# Mutating a nanobody against a HicB-like antitoxin

The target was a HicB-like antitoxin domain-containing protein from Actinomycetota.

Target sequence: MSGDQEIELIFEPQAEGGYSVYAPDLPGLHTQGEDMDDAFANAEEAVALYVEGLREDGESLDLGVIVRRRIKLPA

Starting nanobody: QVQLVESGGGLVQAGGSLRLSCAASGNLRGSNLVGWYRQTPGSQRELVATIQYVYGRVAGNTNYVDSVKGRFTISGDNAKNTVYLQMSSLKPEDTAVYYCNLEKFISHDLPPDEYWGQGTQVTVSS

Structure prediction before any mutation:
């Protein structure tokens, strides 16, 4: 893996406050936080641990598999 | 595909301390939420504390139920794939069977897979 690569984090607001976080490119990654700063910090730690785990298992990260498209919501 | 083995329960006097251990084995890929629950006869299992693991490593995120805050500490040992619950200032109301639980997150759209240990009895005498 290269230190130049980036991945998308998805933050979902929770009804009780705070955010849950996942990354489409890292299956099974999940964390949460009480606010955006907390959730982002927890996500940074989770991503680092996930990537280190992949490296220790001798696995590669398969970036770019996910295809995203945009569509306009009807009025 | 994940096994949990608890240990460390026993009889202790009020004000005393115990350390529970939960050794995990199997596939710990991705994110896992590891925690301790407790149960008295006739009641549902109640959350005590949780700690986040990612790829078998402690992520530092912990949560506690209010009744144990300041008295119980959840922690992990990455080298042993083991989660601990350090219980201090024990009260008779802490008497219960304590269960280790692991939630394994597979996909954000699906509920996590759940795994439970066998339980370990903690008895706090006055």
């Amino acid at each position: 893996m290269s230190g130049d690569q980036e991945i998308e984090l998805i933050f979902e607001p929770q009804a009780e406050g705070g955010y849950s976080v996942y990354a489409p490119d890292l299956p099974g990654l999940h964390t949460q936080g009480e606010d955006m700063d907390d959730a982002f910090a927890n996500a940074e730690e989770a991503v680092a641990l996930y990537v280190e785990g992949l490296r220790e298992d001798g696995e590669s990260l398969d970036l770019g598999v996910i295809v995203r498209r945009r569509i306009k919501l009807p009025a | 595909q994940v096994q949990l083995v608890e240990s460390g329960g026993g009889l202790v006097q009020a004000g005393g301390s115990l350390r529970l251990s939960c050794a995990a084995s199997g596939n710990l890929r991705g994110s896992n939420l590891v925690g301790w629950y407790r149960q008295t006869p006739g009641s549902q299992r109640e959350l005590v504390a949780t700690i986040q693991y990612v790829y078998g490593r402690v992520a530092g995120n912990t949560n506690y139920v209010d009744s144990v805050k300041g008295r119980f500490t959840i922690s992990g040992d990455n080298a042993k794939n083991t989660v601990y619950l350090q219980m201090s200032s024990l009260k008779p109301e802490d008497t219960a069977v304590y269960y280790c639980n692991l939630e394994k997150f597979i996909s954000h759209d699906l509920p996590p897979d759940e795994y439970w240990g066998q339980g370990t009895q903690v008895t706090v005498s006055s």

All structures and binding effects described here were computed rather than measured.

## R29K and R57K

With R29K and R57K present, the binder's hold on the target was predicted to tighten relative to the starting design. Binder position 29 (numbered sequentially along the chain) in CDR1 kept its salt bridges to target D57 and E59. Position 57 in CDR2 still lay against target L49 and E52 and paired with E56. Binder S31 also gained a hydrogen bond to the backbone of target G28.

Lysine preserved the positive charge that suits these acidic residues, but the contacts did not reveal which mutation helped. This mutant became the current lead.

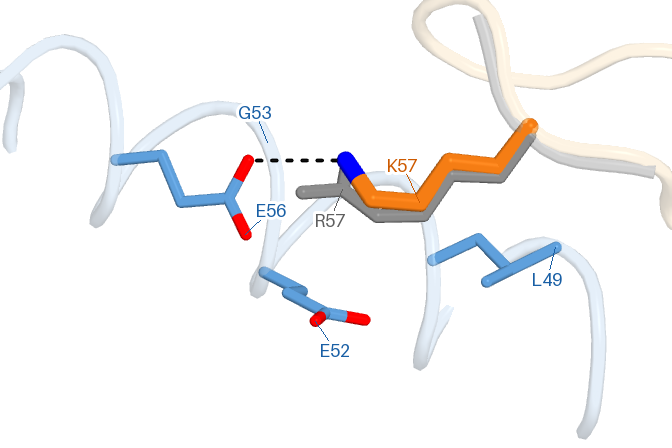
R57K beside target L49, E52, G53 and E56, with the old side chain in gray, the new one in orange and target residues in blue. Throughout, dashed lines are the polar contacts of just the one model drawn; only those that persist from model to model count as bonds in the text.

## V54F

V54F was classed by the prediction as affinity-lowering. In the current lead, this CDR2 valine sat against A46, L49 and Y50, a hydrophobic patch on a target helix. The mutant could not be placed reliably, so a poor fit of the larger ring in this background was only an inference. Valine stayed.

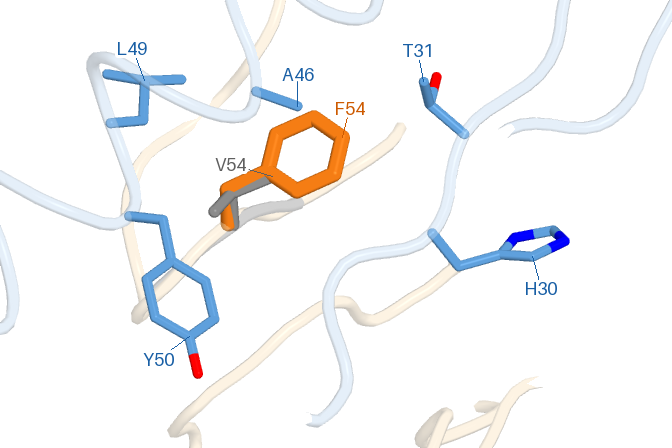
V54F with target H30, T31, A46, L49 and Y50.

## S31T and A59N

Carrying S31T and A59N, the modelled complex appeared far less stable than the current lead. Binder S31 in CDR1 had hydrogen-bonded to the backbone of target G28 and H30 while nestling against L29 and H30, and binder A59 in CDR2 had rested on target E45. Threonine's extra methyl may have crowded that close approach to the loop, but no dependable binding mode emerged and neither mutation was isolated. Both were dropped.

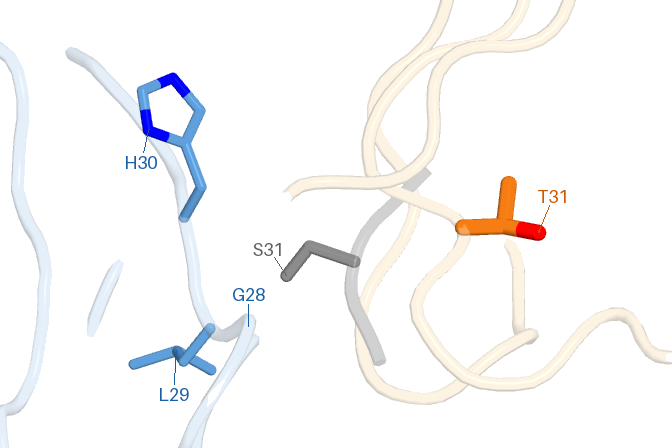
S31T, laid onto the earlier design's pose, with target G28, L29 and H30.

## Q52E

The Q52E mutant's predicted affinity rose far above that of the current lead. Binder Q52 in CDR2 had hydrogen-bonded to the backbone of target H30, whereas the glutamate hydrogen-bonded to target T31 and packed against it. A carboxylate is a good acceptor for a threonine hydroxyl, which plausibly explained the gain. Glutamine had also reached T31 in the starting design, so the quality of that bond may have mattered more than its mere presence. Q52E was carried forward.

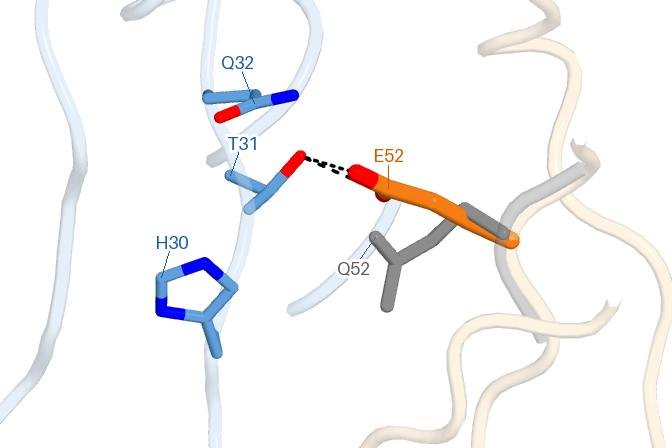
Q52E with target H30, T31 and Q32.

## Y55R

With Y55R in place, the binder's grip was expected to loosen. The CDR2 tyrosine had covered target Y50, G53 and L54. Arginine kept those contacts and added salt bridges to target D57 and E59, so the contacts alone did not explain the loss. An aromatic ring may have suited this surface better, and exposed salt bridges often barely repay the cost of shedding water. The current lead kept tyrosine.

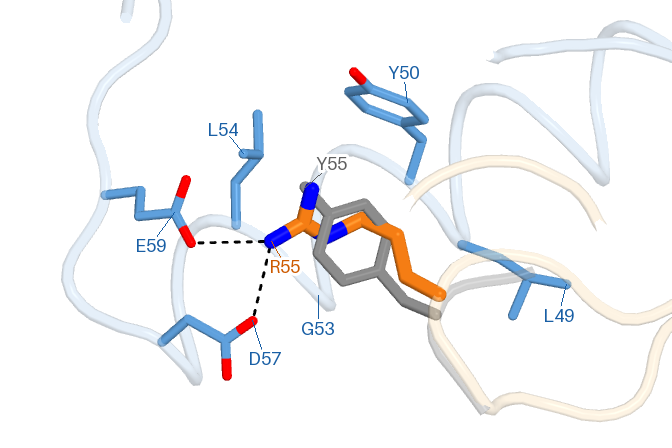
Y55R with target L49, Y50, G53, L54, D57 and E59.

## V54F and S107Y

The combination of V54F and S107Y was computed to be affinity-preserving. Binder F54 touched target A46 and L49 as valine had, but traded Y50 for L29. CDR3 position 107 only grazed target G28 before and after. Binder Y55 gained packing with target D57 and a hydrogen bond to E59, while binder S31 lost its hydrogen bonds to target G28 and its packing against H30.

These shifts may have cancelled out. Phenylalanine fared better than before, but either S107Y or the Q52E background could have been responsible. The current lead was unchanged.

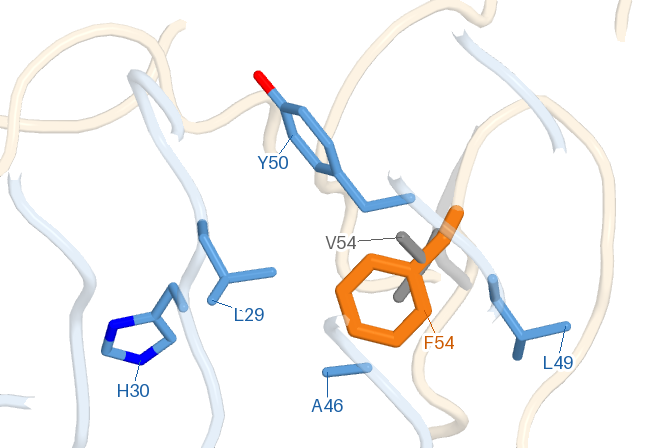
V54F with target L29, H30, A46, L49 and Y50.

## G30S and F105M

With G30S and F105M, the complex looked less stable than the current lead in the prediction. Binder G30 in CDR1 had only brushed target G28 and Y50, and serine settled against G28. In CDR3, methionine kept F105's contact with target H30 and added G28. Binder Y55 gained a hydrogen bond to target D57, but binder I106 lost its main-chain hydrogen bond with target G28. Extra side-chain contact around that glycine may have disturbed the backbone pairing. Neither mutation was kept.

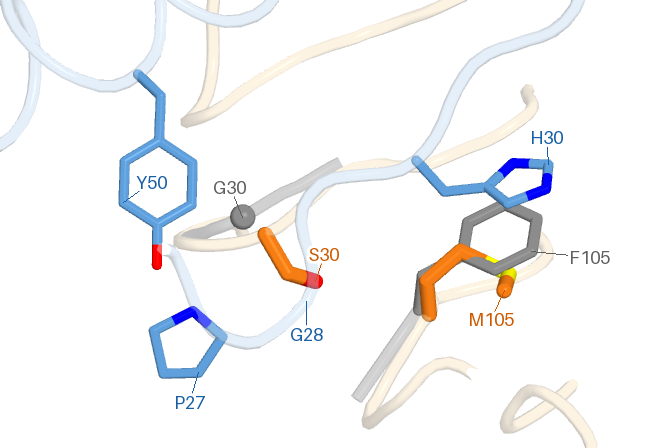
F105M and G30S with target P27, G28, H30 and Y50.

## K57S and A59S

For K57S with A59S, the computed affinity sank far below that of the current lead. Binder S57 still touched target L49 but lost lysine's packing against target E52 and its salt bridge to E56. Binder S59 leaned on target E45, which alanine had only skimmed in this model, and binder S31 lost a hydrogen bond to target G28. Losing the long, charged side chain seemed the likelier cause, although this pair alone could not prove it. The mutant was set aside.

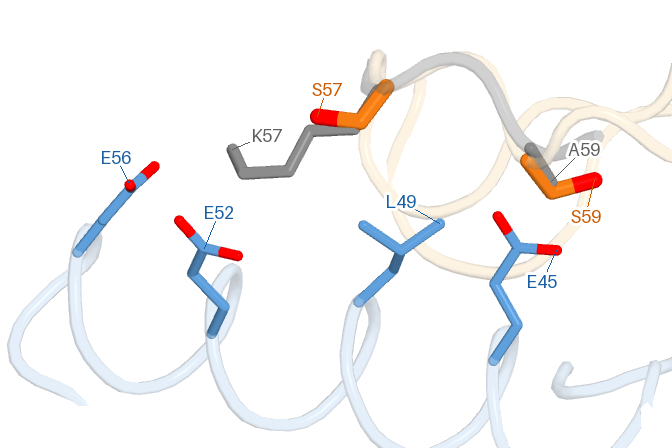
K57S and A59S with target E45, L49, E52 and E56.

## Y53V and V58A

Given Y53V and V58A, the binder was predicted to hold the target more tightly. Neither CDR2 position did much at the interface: 53 had no lasting target contact before or after, and 58 stayed at the fringe of target L49. Binder S31 even lost a hydrogen bond to target G28. The contacts did not explain the gain, though smaller side chains might have helped the loop settle. This mutant became the current lead.

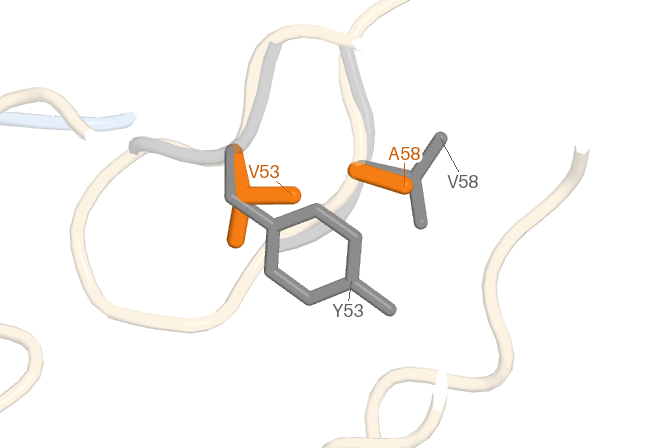
V58A and Y53V, with no target residue near enough to be drawn.

## A59S

A59S alone came out of the calculation as affinity-preserving. Serine sat against target E45 just as alanine did, while binder framework residue N61 lost its hydrogen bond to the backbone of target Q32. This neutral result pointed to K57S as the damaging half of the earlier pair, although the background had since changed. Alanine was retained.

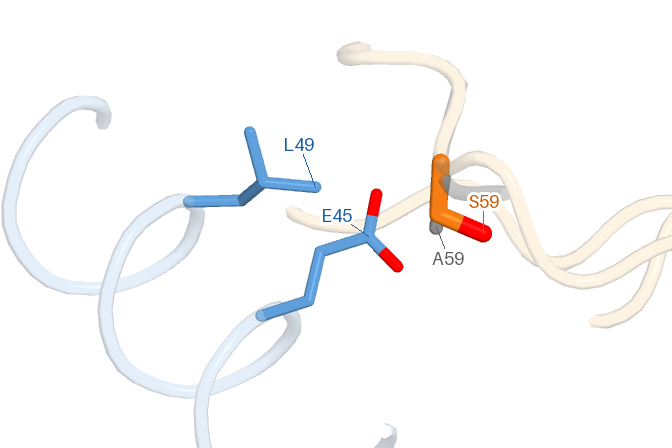
A59S with target E45 and L49.

## K57T and F105Y

Bearing K57T and F105Y, the predicted complex was far less stable than the current lead, and its geometry was uncertain. Binder K57 had stretched across target L49 and E52 to E56, and binder F105 had contacted target H30. Threonine, like serine, lacks lysine's reach and charge, which made position 57 the main suspect. Both mutations were discarded.

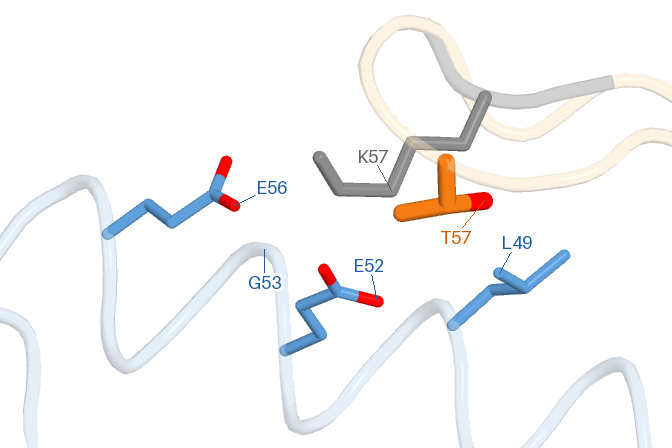
K57T, superposed on the earlier design's pose, with target L49, E52, G53 and E56.

## K29R and S31T

The modelled affinity of the mutant with K29R and S31T fell far below that of the current lead. Binder K29 had paired with target E59, and binder S31 had held the target's G28 to H30 loop, but neither replacement made a stable contact. Binder I106 lost its backbone bond to target G28, and binder A59 left target E45. New contacts from binder Y55 to target D57 and binder F105 to target G28 apparently did not compensate.

Arginine had formed salt bridges in the starting design, whereas S31T had now appeared in two large losses, so threonine was the more plausible culprit. The current lead stood.

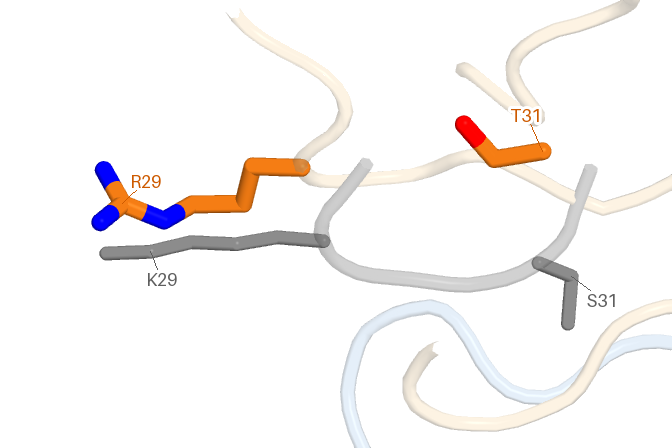
K29R and S31T, with the old binder laid onto the new pose and no target residue close enough to be drawn.

## V54T

With V54T, the binder's hold was predicted to loosen greatly, and no trustworthy pose was found. Threonine has nearly valine's shape but replaces a methyl with a hydroxyl. Pressing that polar group against target A46, L49 and Y50, where valine had sat, was probably costly. The mutation was not kept.

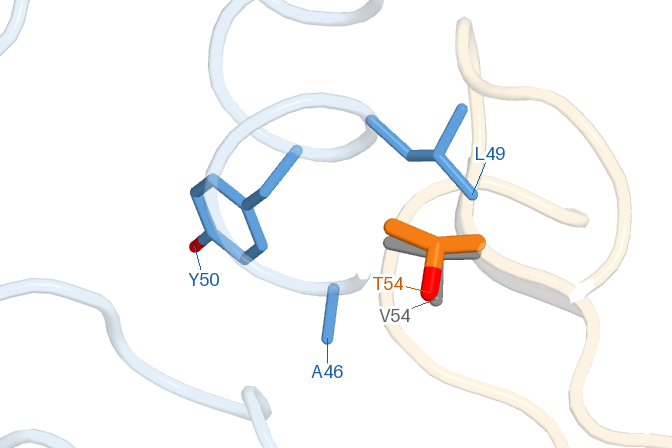
V54T, laid onto the earlier design's pose, with target A46, L49 and Y50.

## V54L

V54L was predicted to be strongly affinity-lowering. Leucine kept target A46 and L49 but lost Y50, although binder S31 regained a hydrogen bond to target G28. Phenylalanine had also missed Y50 in a mutant that broke even, so that contact could not be the whole explanation. Hydrophobicity alone seemed insufficient, with valine's compact, nonpolar shape the most dependable fit. The current lead kept V54.

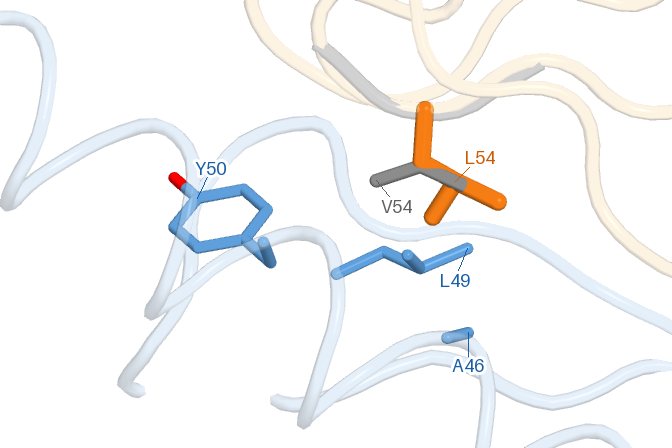
V54L with target A46, L49 and Y50.

## G30T

Carrying G30T, the computed complex appeared far less stable than the current lead and had no well-defined arrangement. Binder G30 had made only glancing contact with target G28 and Y50. Glycine takes little room and allows backbone angles that threonine resists, and either property could have mattered. That reading also fitted the earlier loss involving G30S. Glycine stayed.

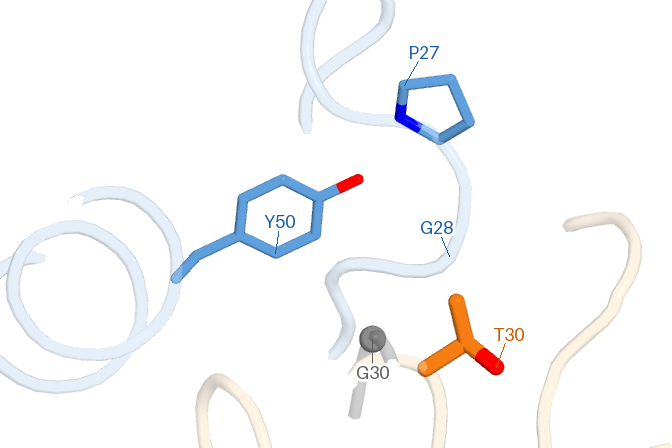
G30T, overlaid on the earlier design's pose, with target P27, G28 and Y50.

## Y55L and A58L

With Y55L and A58L, the expected affinity dropped far below that of the current lead. Binder Y55 had lain across target Y50, G53 and L54, while binder A58 had scarcely reached target L49. The mutant could not be positioned with confidence. Loss of the ring would agree with Y55R, but added bulk at 58 could also have contributed. Neither mutation was adopted.

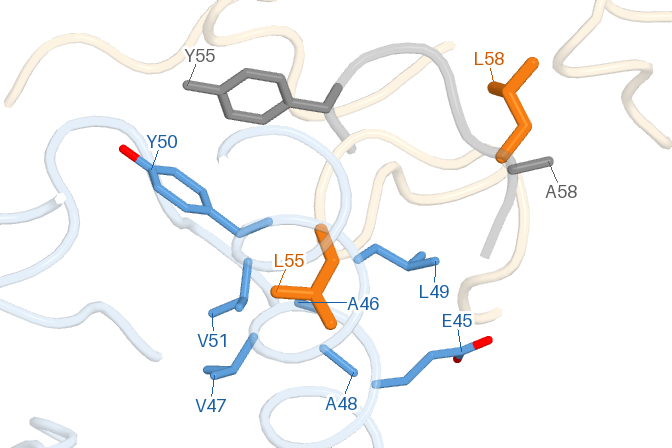
Y55L and A58L, laid onto the earlier design's pose, with target residues E45 through V51.

## F105Y and H108W

With F105Y and H108W present, the binder's grip was predicted to stay about the same. Binder Y105 kept target H30 and added G28, while binder W108 rested on target Y22 as histidine had. These CDR3 positions seemed to tolerate other aromatic rings without profiting from them, and the current lead was retained.

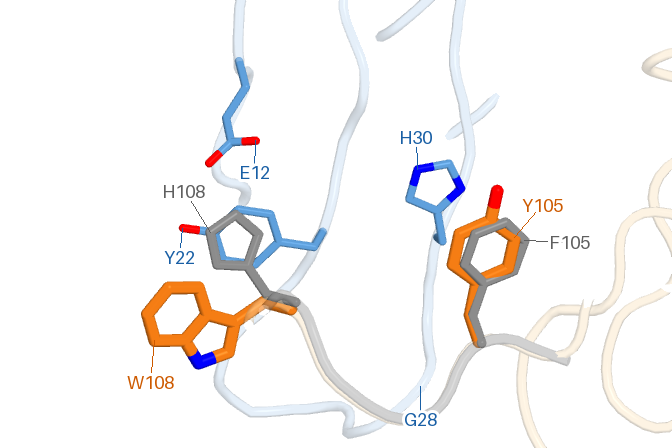
F105Y and H108W with target E12, Y22, G28 and H30.

## The final design and what the target wants

The best design was the lead obtained with Y53V and V58A, which also carried R29K, R57K and Q52E. Its predicted binding was far better than that of the starting nanobody, and its interface was modelled with moderate confidence.

Final sequence: QVQLVESGGGLVQAGGSLRLSCAASGNLKGSNLVGWYRQTPGSQRELVATIEVVYGKAAGNTNYVDSVKGRFTISGDNAKNTVYLQMSSLKPEDTAVYYCNLEKFISHDLPPDEYWGQGTQVTVSS

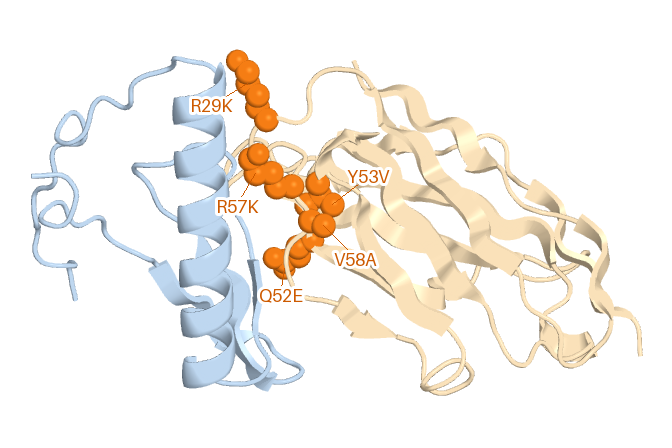
The whole final complex, with the target in pale blue, the binder in pale orange and side chains that differ from the start as orange spheres.

Along the target helix, the predictions favored a compact, nonpolar valine at binder 54 against target A46, L49 and Y50, and a tyrosine at binder 55 over target Y50, G53 and L54. Long, positive side chains suited the acidic edge, with binder K57 reaching target E56 and binder K29 reaching target E59. Binder A59, G60 and N61 added support at target E45, N42 and Q32.

Around the target loop, they favored a glutamate at binder 52 to hydrogen-bond with target T31, the clearest gain from a single mutation. They also favored keeping binder G30 and S31 small, preserving the backbone pairing of binder S31 and I106 with target G28, and retaining aromatic rings at binder 105 and 108 against target H30 and Y22.

They argued against threonine at binder 30 and probably 31, polar or larger residues at 54, loss of the ring at 55, and short, uncharged residues at 57. Extra contacts, even salt bridges, did not by themselves signal better predicted binding.